# Fitting a nanobody to a CesT family chaperone

An aspartate juts from a helix of the target, a charged side chain flanked by leucines. The starting nanobody meets it with both an arginine and a stretch of backbone. The target is a CesT family type III secretion system chaperone from Spartinivicinus.

Target sequence: MVTLAALVDSLTKKLQISQWQISGDSTYQLDVDGSISLTLFTARQRVFIISAFGQLSDDLIDYPHQLARIYQLALLRASDYQDALITTDKKQMQLQRQLVLNGLTSDQFEAAISAQLNYADELLLIIQQSHSQKLTNSNVWFP

Starting nanobody: DVQLVESGGGLVQPGGSLRLSCAASESIFNIRGIAWYRQGPGEQRELVAVIFANGRTNYADSVKGRFTISRDNAKNMVYLLMSNLRPEDTAVYYCNRNENAPWGQGTQVTVSS

In silico complex, binder last:
């Protein structure tokens, strides 16, 4: 039977991760270059993989547009990713995935994390592009 | 702690080609999306191209068909091949994961007529 500790050790060596933050009862956390907070833990014989990232706009006009772009991307990618997307009351995004621990290989574990981070990267880029970038400086109306 | 370093810029004539390189200091970047941005004189920084860890790519409309982004994970490298360069492509080019991560020094590309 594989443990989360063994899976994390294998990932750490392969990706040359310096140090995890370990808290509580074996919760692993990694700050991925200041932009994504990755949290790993086990519960009910599953590994939970959670990424928290981004800051959605406080502006009453921009925020609904950001949400629309986020949900459009989620729909477009529905068959590509198995993560649940959540927006929090602090206007942050989270991606969450569970894997059955029994029989989980290091390759499957790494693939799940890579997919979640890939999805997070897509979401970060979509929210950081403002409406005005498509309007350009030469566009008077602005869309 | 983790850095992306741009190189390969230079002066080139219109219609010419140039390949930019983005070197990652750690293998964790092999599972991240990496994007090229550019900032022209007096302009805001804009997204040019992105390559995701799964190989999916996306391009700004202004560069589609002329620029190609690629990656070599064995070397921790991402490349931007720029072809058929135009004066409006003149800018400092940066690679990064997203707009919130620290920026490198960039590499200057100048297309002079």

All structures and binding outcomes here are computed predictions, not measurements. Each variant makes swaps in the template, the best design so far. Numbering runs sequentially along each chain, with no antibody scheme, and residues belong to the binder unless marked as the target's.

## CDR1 and its neighboring loops

Problem: What does S27L/I28N/R32Q/G33D, all in CDR1, do to the starting design?

Solution: It is predicted to bind far more weakly. In the template, Ser27 and Ile28 rest on target Leu15 and Ile17, Arg32 forms salt bridges with target Asp33 and Asp121, and the Gly33 backbone bonds to the latter. The variant has no reliable placement, but removing a positive charge and adding a negative one beside these aspartates probably hurts.

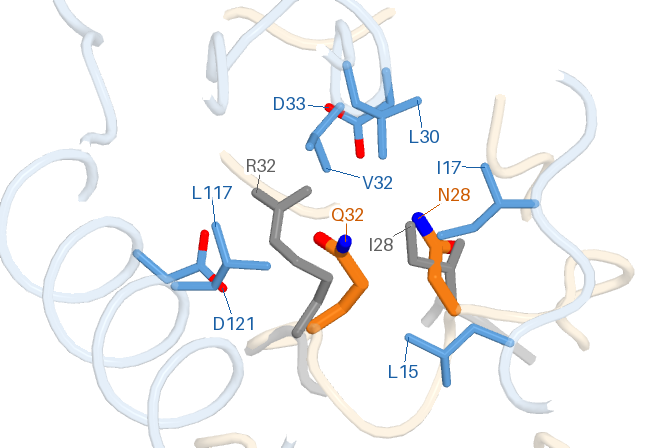
R32Q and I28N overlaid on the template's pose near target Ile17, Asp33 and Asp121, with old side chains gray, new ones orange and target residues blue. In every panel, a dashed line is a polar contact in that particular model; some don't hold up in repeat predictions, and the text doesn't count them.

Problem: How does I28F/N54L, spanning CDR1 and CDR2, fare?

Solution: It comes out far behind in the prediction, with no dependable pose. Ile28 lies against target Ile17, where a phenyl ring may not fit. Asn54 only grazes target Tyr81 and Asn118, though leucine there could share the blame.

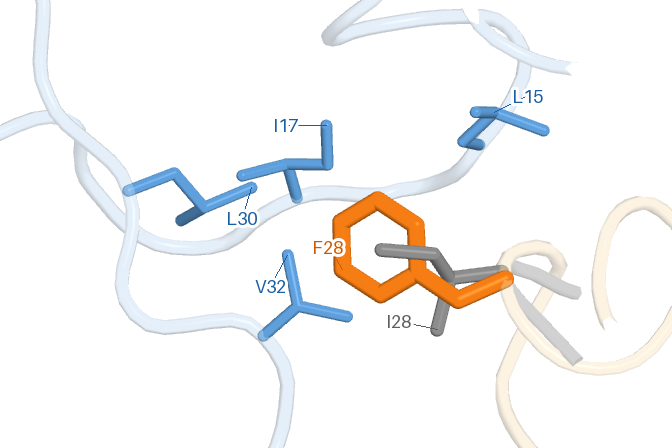
I28F overlaid on the template's pose among target Leu15, Ile17, Leu30 and Val32.

Problem: What follows from R32W/F52N in the same loops?

Solution: The pair is predicted to destabilize the complex greatly, leaving its geometry uncertain. Tryptophan cannot replace the salt bridges of Arg32. Asparagine lacks the broad ring that Phe52 lays across target Asn118, Asp121, Glu122 and Leu125. Either loss could matter.

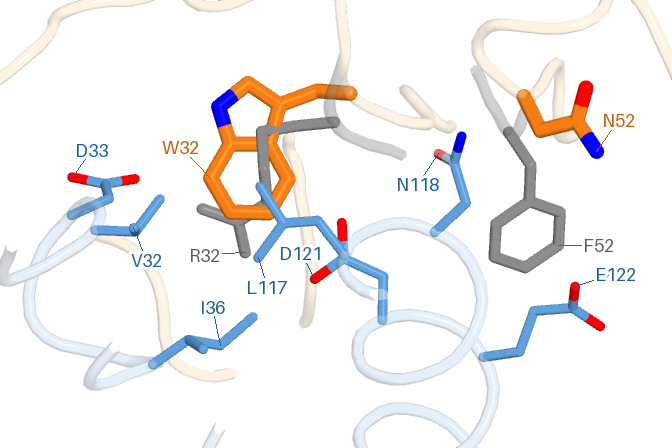
R32W and F52N with target Asp33, Asn118, Asp121 and Glu122.

Problem: G33R/E99R puts arginines in CDR1 and CDR3. What happens?

Solution: This variant is predicted to bind worse. The backbone hydrogen bonds from Gly33 to target Asp121 and from Glu99 to target Gln128 disappear, and neither arginine finds a firm partner. The binder shifts, pulling Ile28 and Ile31 off target Ile17 and Leu117. A complementary charge at position 33 seems of little use without room for it.

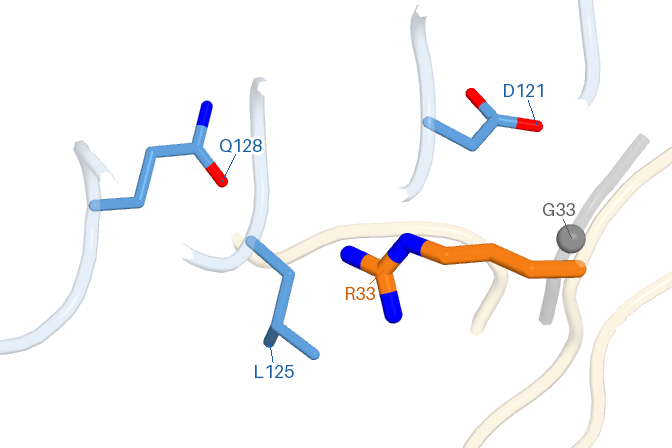
G33R beside target Asp121, Leu125 and Gln128.

## The target's helix and tail

Problem: How does R56K/E99G, in CDR2 and CDR3, compare?

Solution: It is predicted to bind more tightly and becomes the template. Lys56 gives up arginine's salt bridges to target Asp80 and Glu122 and bonds to the backbone of target Pro143. Gly99 only brushes target Gln128, which now bonds to Tyr37, while Arg32 gains target Ser35 and Ile36. These indirect gains may outweigh the losses.

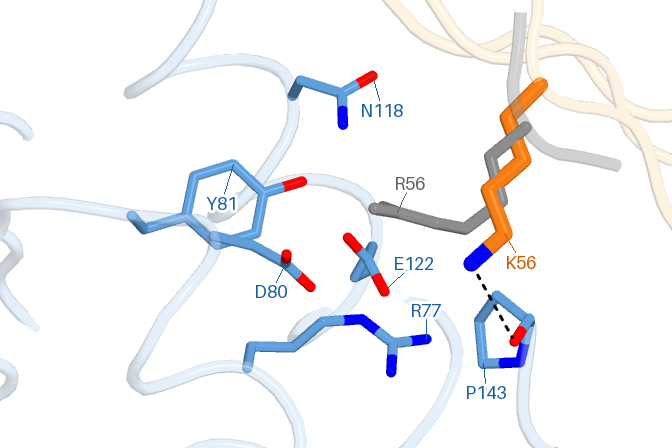
R56K with target Arg77, Asp80, Glu122 and Pro143.

Problem: What is the effect of G33Y/F52G/N58L/R97N, spread across the loops?

Solution: Predicted binding is far weaker, and no trustworthy pose emerges. The swaps remove the Phe52 ring, the Arg97 salt bridge to target Asp33, and the Asn58 amide that bonds to the backbone of target Phe142. Tyrosine may also crowd target Asp121.

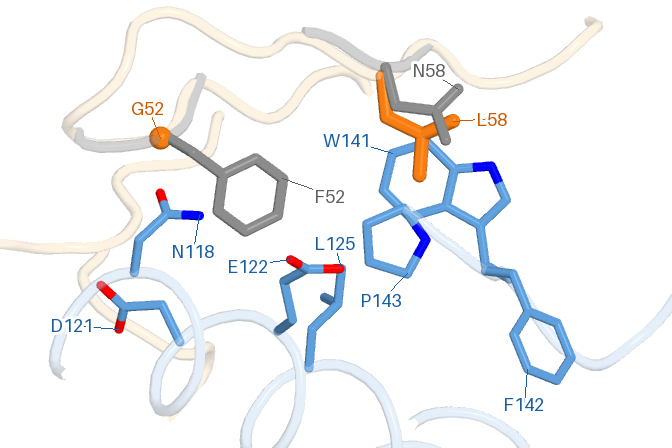
F52G and N58L overlaid on the template's pose near target Asp121, Glu122, Trp141 and Phe142.

Problem: What comes of I31A/N54A, which shortens side chains in CDR1 and CDR2?

Solution: The swaps are predicted to diminish binding sharply, with no clear docking position. In the template, Ile31 nestles against target Leu15 and Leu117, and Asn54 against target Asn118. Alanine is probably too short to fill these spaces.

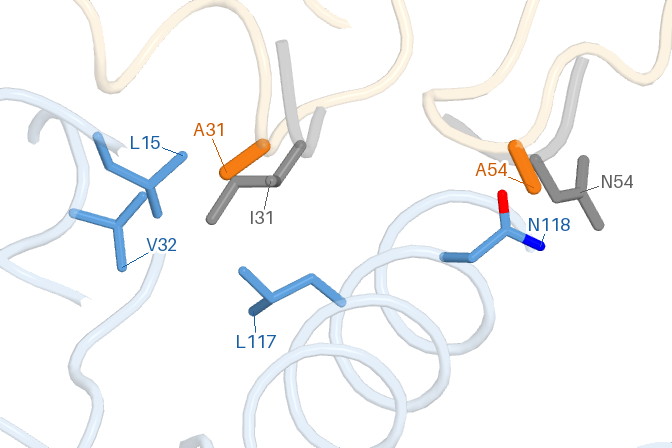
I31A and N54A overlaid on the template's pose near target Leu15, Leu117 and Asn118.

Problem: And I31V/N58R, in those same loops?

Solution: Predicted binding is about unchanged, so the template stays. Valine, also branched and hydrophobic, keeps the contacts with target Leu15 and Leu117. Arg58 leaves the target's tail and approaches the like charge of target Arg77 as the pose shifts. The contacts do not explain why this costs so little.

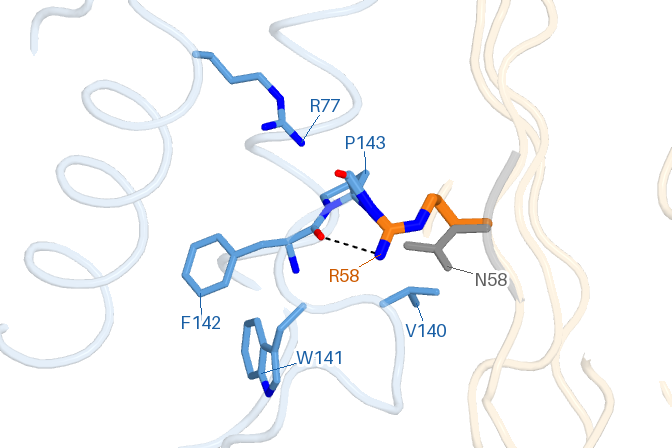
N58R with target Arg77, Trp141, Phe142 and Pro143.

## CDR3 and the helix leucines

Problem: Where does N58D/N98S, in CDR2 and CDR3, land?

Solution: It comes out ahead in the prediction and is carried forward. Ser98 keeps asparagine's hydrogen bond to target Asp121 and adds contact with target Leu124 and Leu125. Asp58 retains only target Trp141. The binder shifts, bringing Val50 and Phe52 onto target Leu125, so the smaller serine may allow a closer fit against the helix.

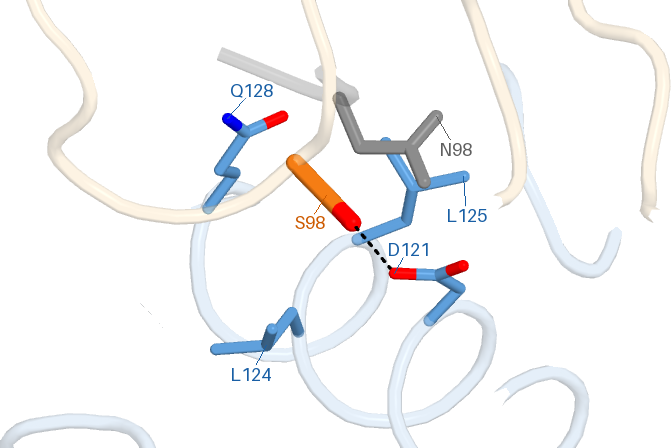
N98S with target Asp121, Leu124, Leu125 and Gln128.

Problem: How do the longer side chains of V50M/S98R affect the complex?

Solution: They are predicted to destabilize it severely, and the binder cannot be placed with confidence. Val50 in CDR2 and Ser98 in CDR3 both already touch target Leu125, so extra bulk plausibly pushes the helix away.

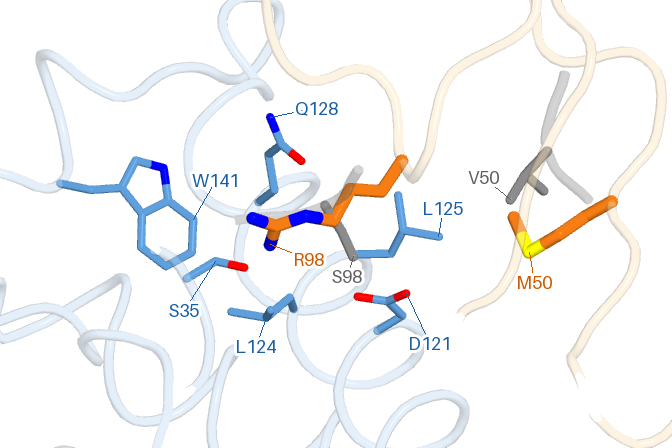
S98R and V50M near target Asp121, Leu124, Leu125 and Trp141.

Problem: S98N/G99E restores the starting CDR3. What results?

Solution: The variant is predicted to bind much worse. Glu99 regains its backbone bond to target Gln128, but Asn98 loses serine's bond to target Asp121 and its close fit against the leucines. The recovered contact apparently cannot compensate.

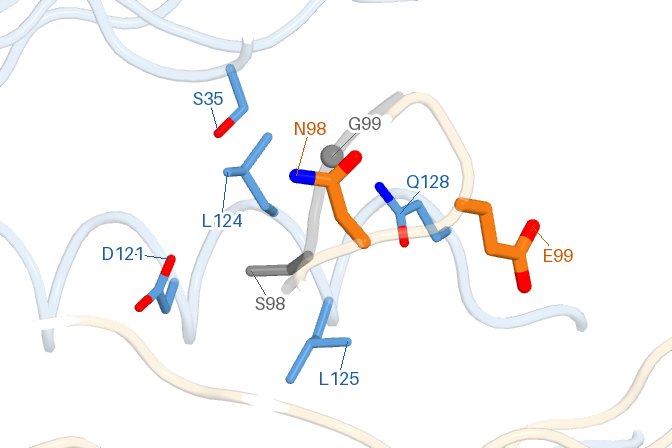
S98N and G99E with target Asp121, Leu124 and Gln128.

## The polar rim

Problem: What does F29R/K56Y, in CDR1 and CDR2, do?

Solution: It falls far behind in the prediction, without a credible pose. Phe29 leans on target Asp33, so arginine might seem a natural partner, but the ring may also shape CDR1. Lys56 has no stable contact to lose, and the cause remains unclear.

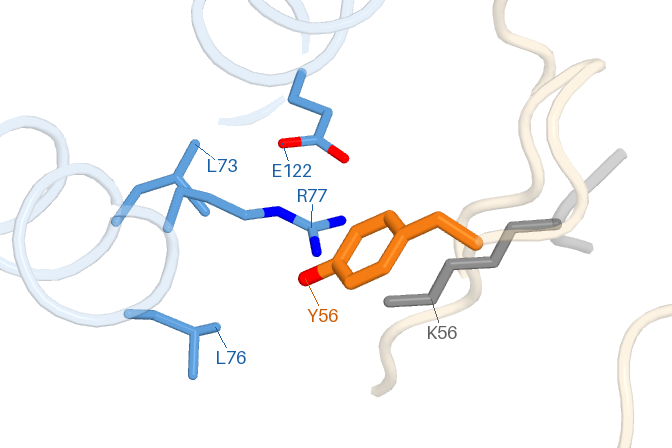
K56Y near target Leu73, Leu76, Arg77 and Glu122.

Problem: How does A53G/N54D/K56R/N100Q, in CDR2 and CDR3, perform?

Solution: The set is predicted to boost binding and becomes the template. Gly53 keeps the backbone bond to target Asn118, and Asp54 adds a side-chain bond to it. Arg56 recovers its salt bridge with target Glu122, despite target Arg77 nearby. The longer Gln100 reaches target Ser35 and Leu124, where asparagine has no lasting contact. No single swap can claim the gain.

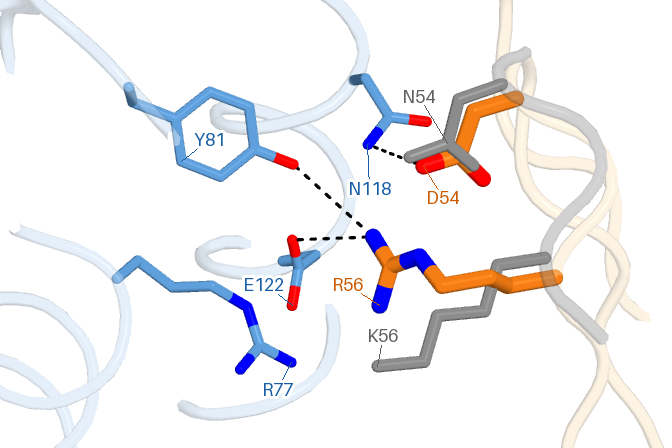
N54D and K56R with target Arg77, Tyr81, Asn118 and Glu122.

Problem: What about D58E/S98N, a small enlargement in both CDR2 and CDR3?

Solution: It is predicted to bind more weakly. Asp58 now hydrogen-bonds to target Asn137 and Ser138, whereas Glu58 merely skims target Trp141. Asn98 keeps serine's hydrogen bonds, but both it and Gln100 lose target Leu124, suggesting a looser CDR3.

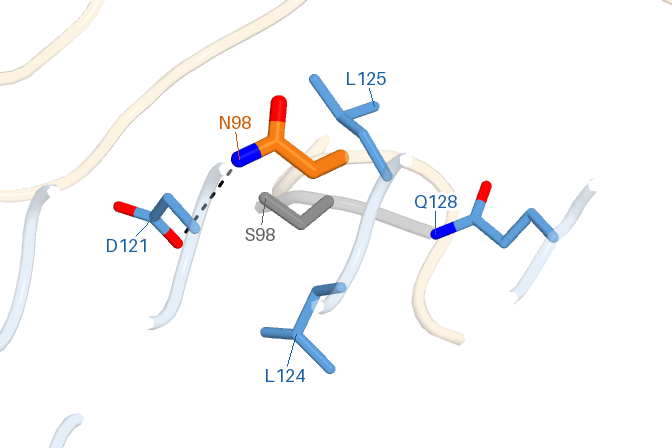
S98N beside target Asp121, Leu124, Leu125 and Gln128.

## The target's loops and central aspartate

Problem: What follows from F29A/G53N/Y59R/R97S, which alters every CDR?

Solution: Binding is predicted to be much worse, and the pose is unresolved. Target Asp33 loses both the Phe29 ring and the Arg97 charge, a likely cost. Gly53 and Tyr59 bond to target Asn118 and Thr136 through their backbones, so those swaps are harder to judge.

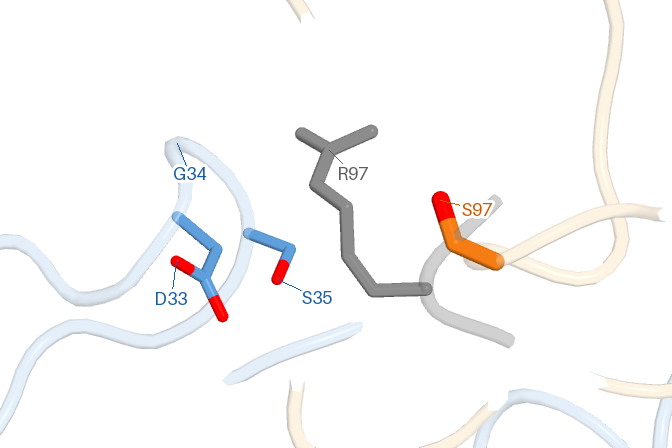
R97S with target Asp33, Gly34 and Ser35.

Problem: T57L/R97K, in CDR2 and CDR3, conserves charge. How does it fare?

Solution: It comes out behind in the prediction. Lys97 still touches target Asp33 but lacks arginine's salt bridge and its hydrogen bond to that residue's backbone, and the pose shifts. Position 57 hardly engages the target either way, which hints that arginine's forked tip matters beyond its charge.

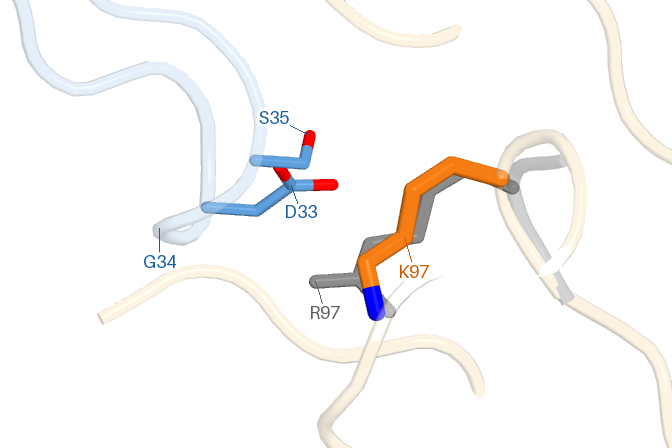
R97K with target Asp33, Gly34 and Ser35.

Problem: What does G53A/D58E do within CDR2?

Solution: It comes out about level in the prediction and is not kept. Ala53 preserves the backbone bond to target Asn118. Glu58 trades target Leu135, Asn137 and Ser138 for target Trp141 and Phe142. This tolerance points, without proof, to S98N as the costly part of D58E/S98N.

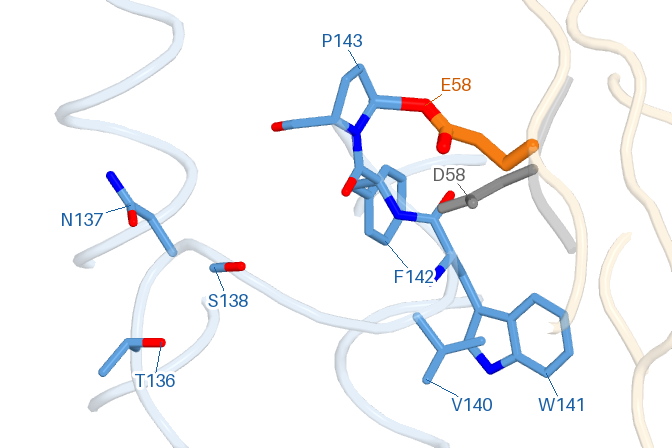
D58E with target Asn137, Ser138, Trp141 and Phe142.

Problem: How does G33P/T57L, in CDR1 and CDR2, compare?

Solution: It is predicted to diminish binding greatly. Pro33 touches target Asn118 and Asp121 but has no amide hydrogen to donate, and glycine's backbone bond is lost. Arg32, Tyr37 and Phe52 also shed contacts. Leu57 finds no steady partner, making proline the likelier cause.

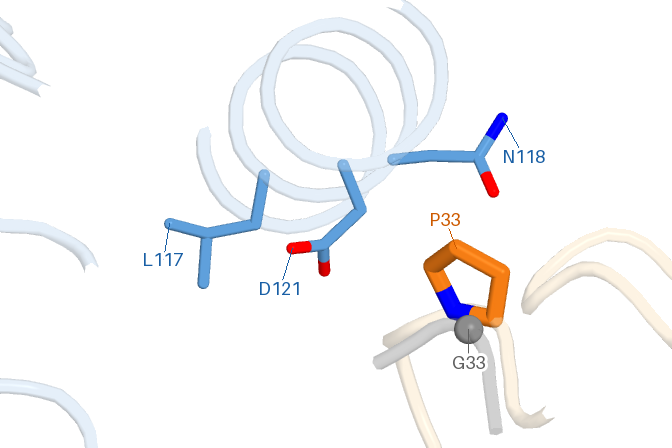
G33P with target Leu117, Asn118 and Asp121.

## The whole interface

The best design is the template produced by A53G/N54D/K56R/N100Q, and it is predicted to bind far more tightly than the start. Its net swaps are A53G/N54D/N58D/N98S/E99G/N100Q, since position 56 returns to arginine.

Final sequence: DVQLVESGGGLVQPGGSLRLSCAASESIFNIRGIAWYRQGPGEQRELVAVIFGDGRTDYADSVKGRFTISRDNAKNMVYLLMSNLRPEDTAVYYCNRSGQAPWGQGTQVTVSS

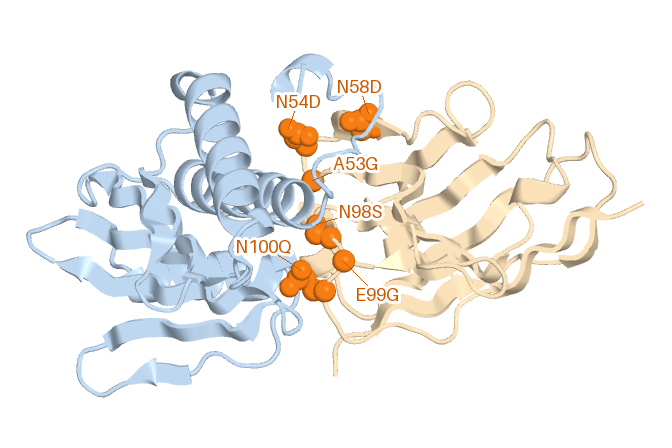
The final complex, with the target pale blue, the binder pale orange and side chains that differ from the start as orange spheres.

The predictions favor a binder built around target Asp33 and Asp121: arginines at 32 and 97, glycine at 33 with its backbone free to bond, and a small serine at 98. Around them, they favor hydrophobic side chains, with Ile28 on target Ile17, isoleucine or valine at 31 on target Leu117, and Val50 and Phe52 on target Leu125. Asp54, Arg56 and Gln100 suit the rim as a group, while positions 53 and 58 allow some variety.

Because the swaps come in combinations, these preferences are inferences. The predictions argue against bulk or proline at 33, larger residues at 98, stripping the hydrophobic side chains, and replacing either aspartate-binding arginine, even with lysine at 97.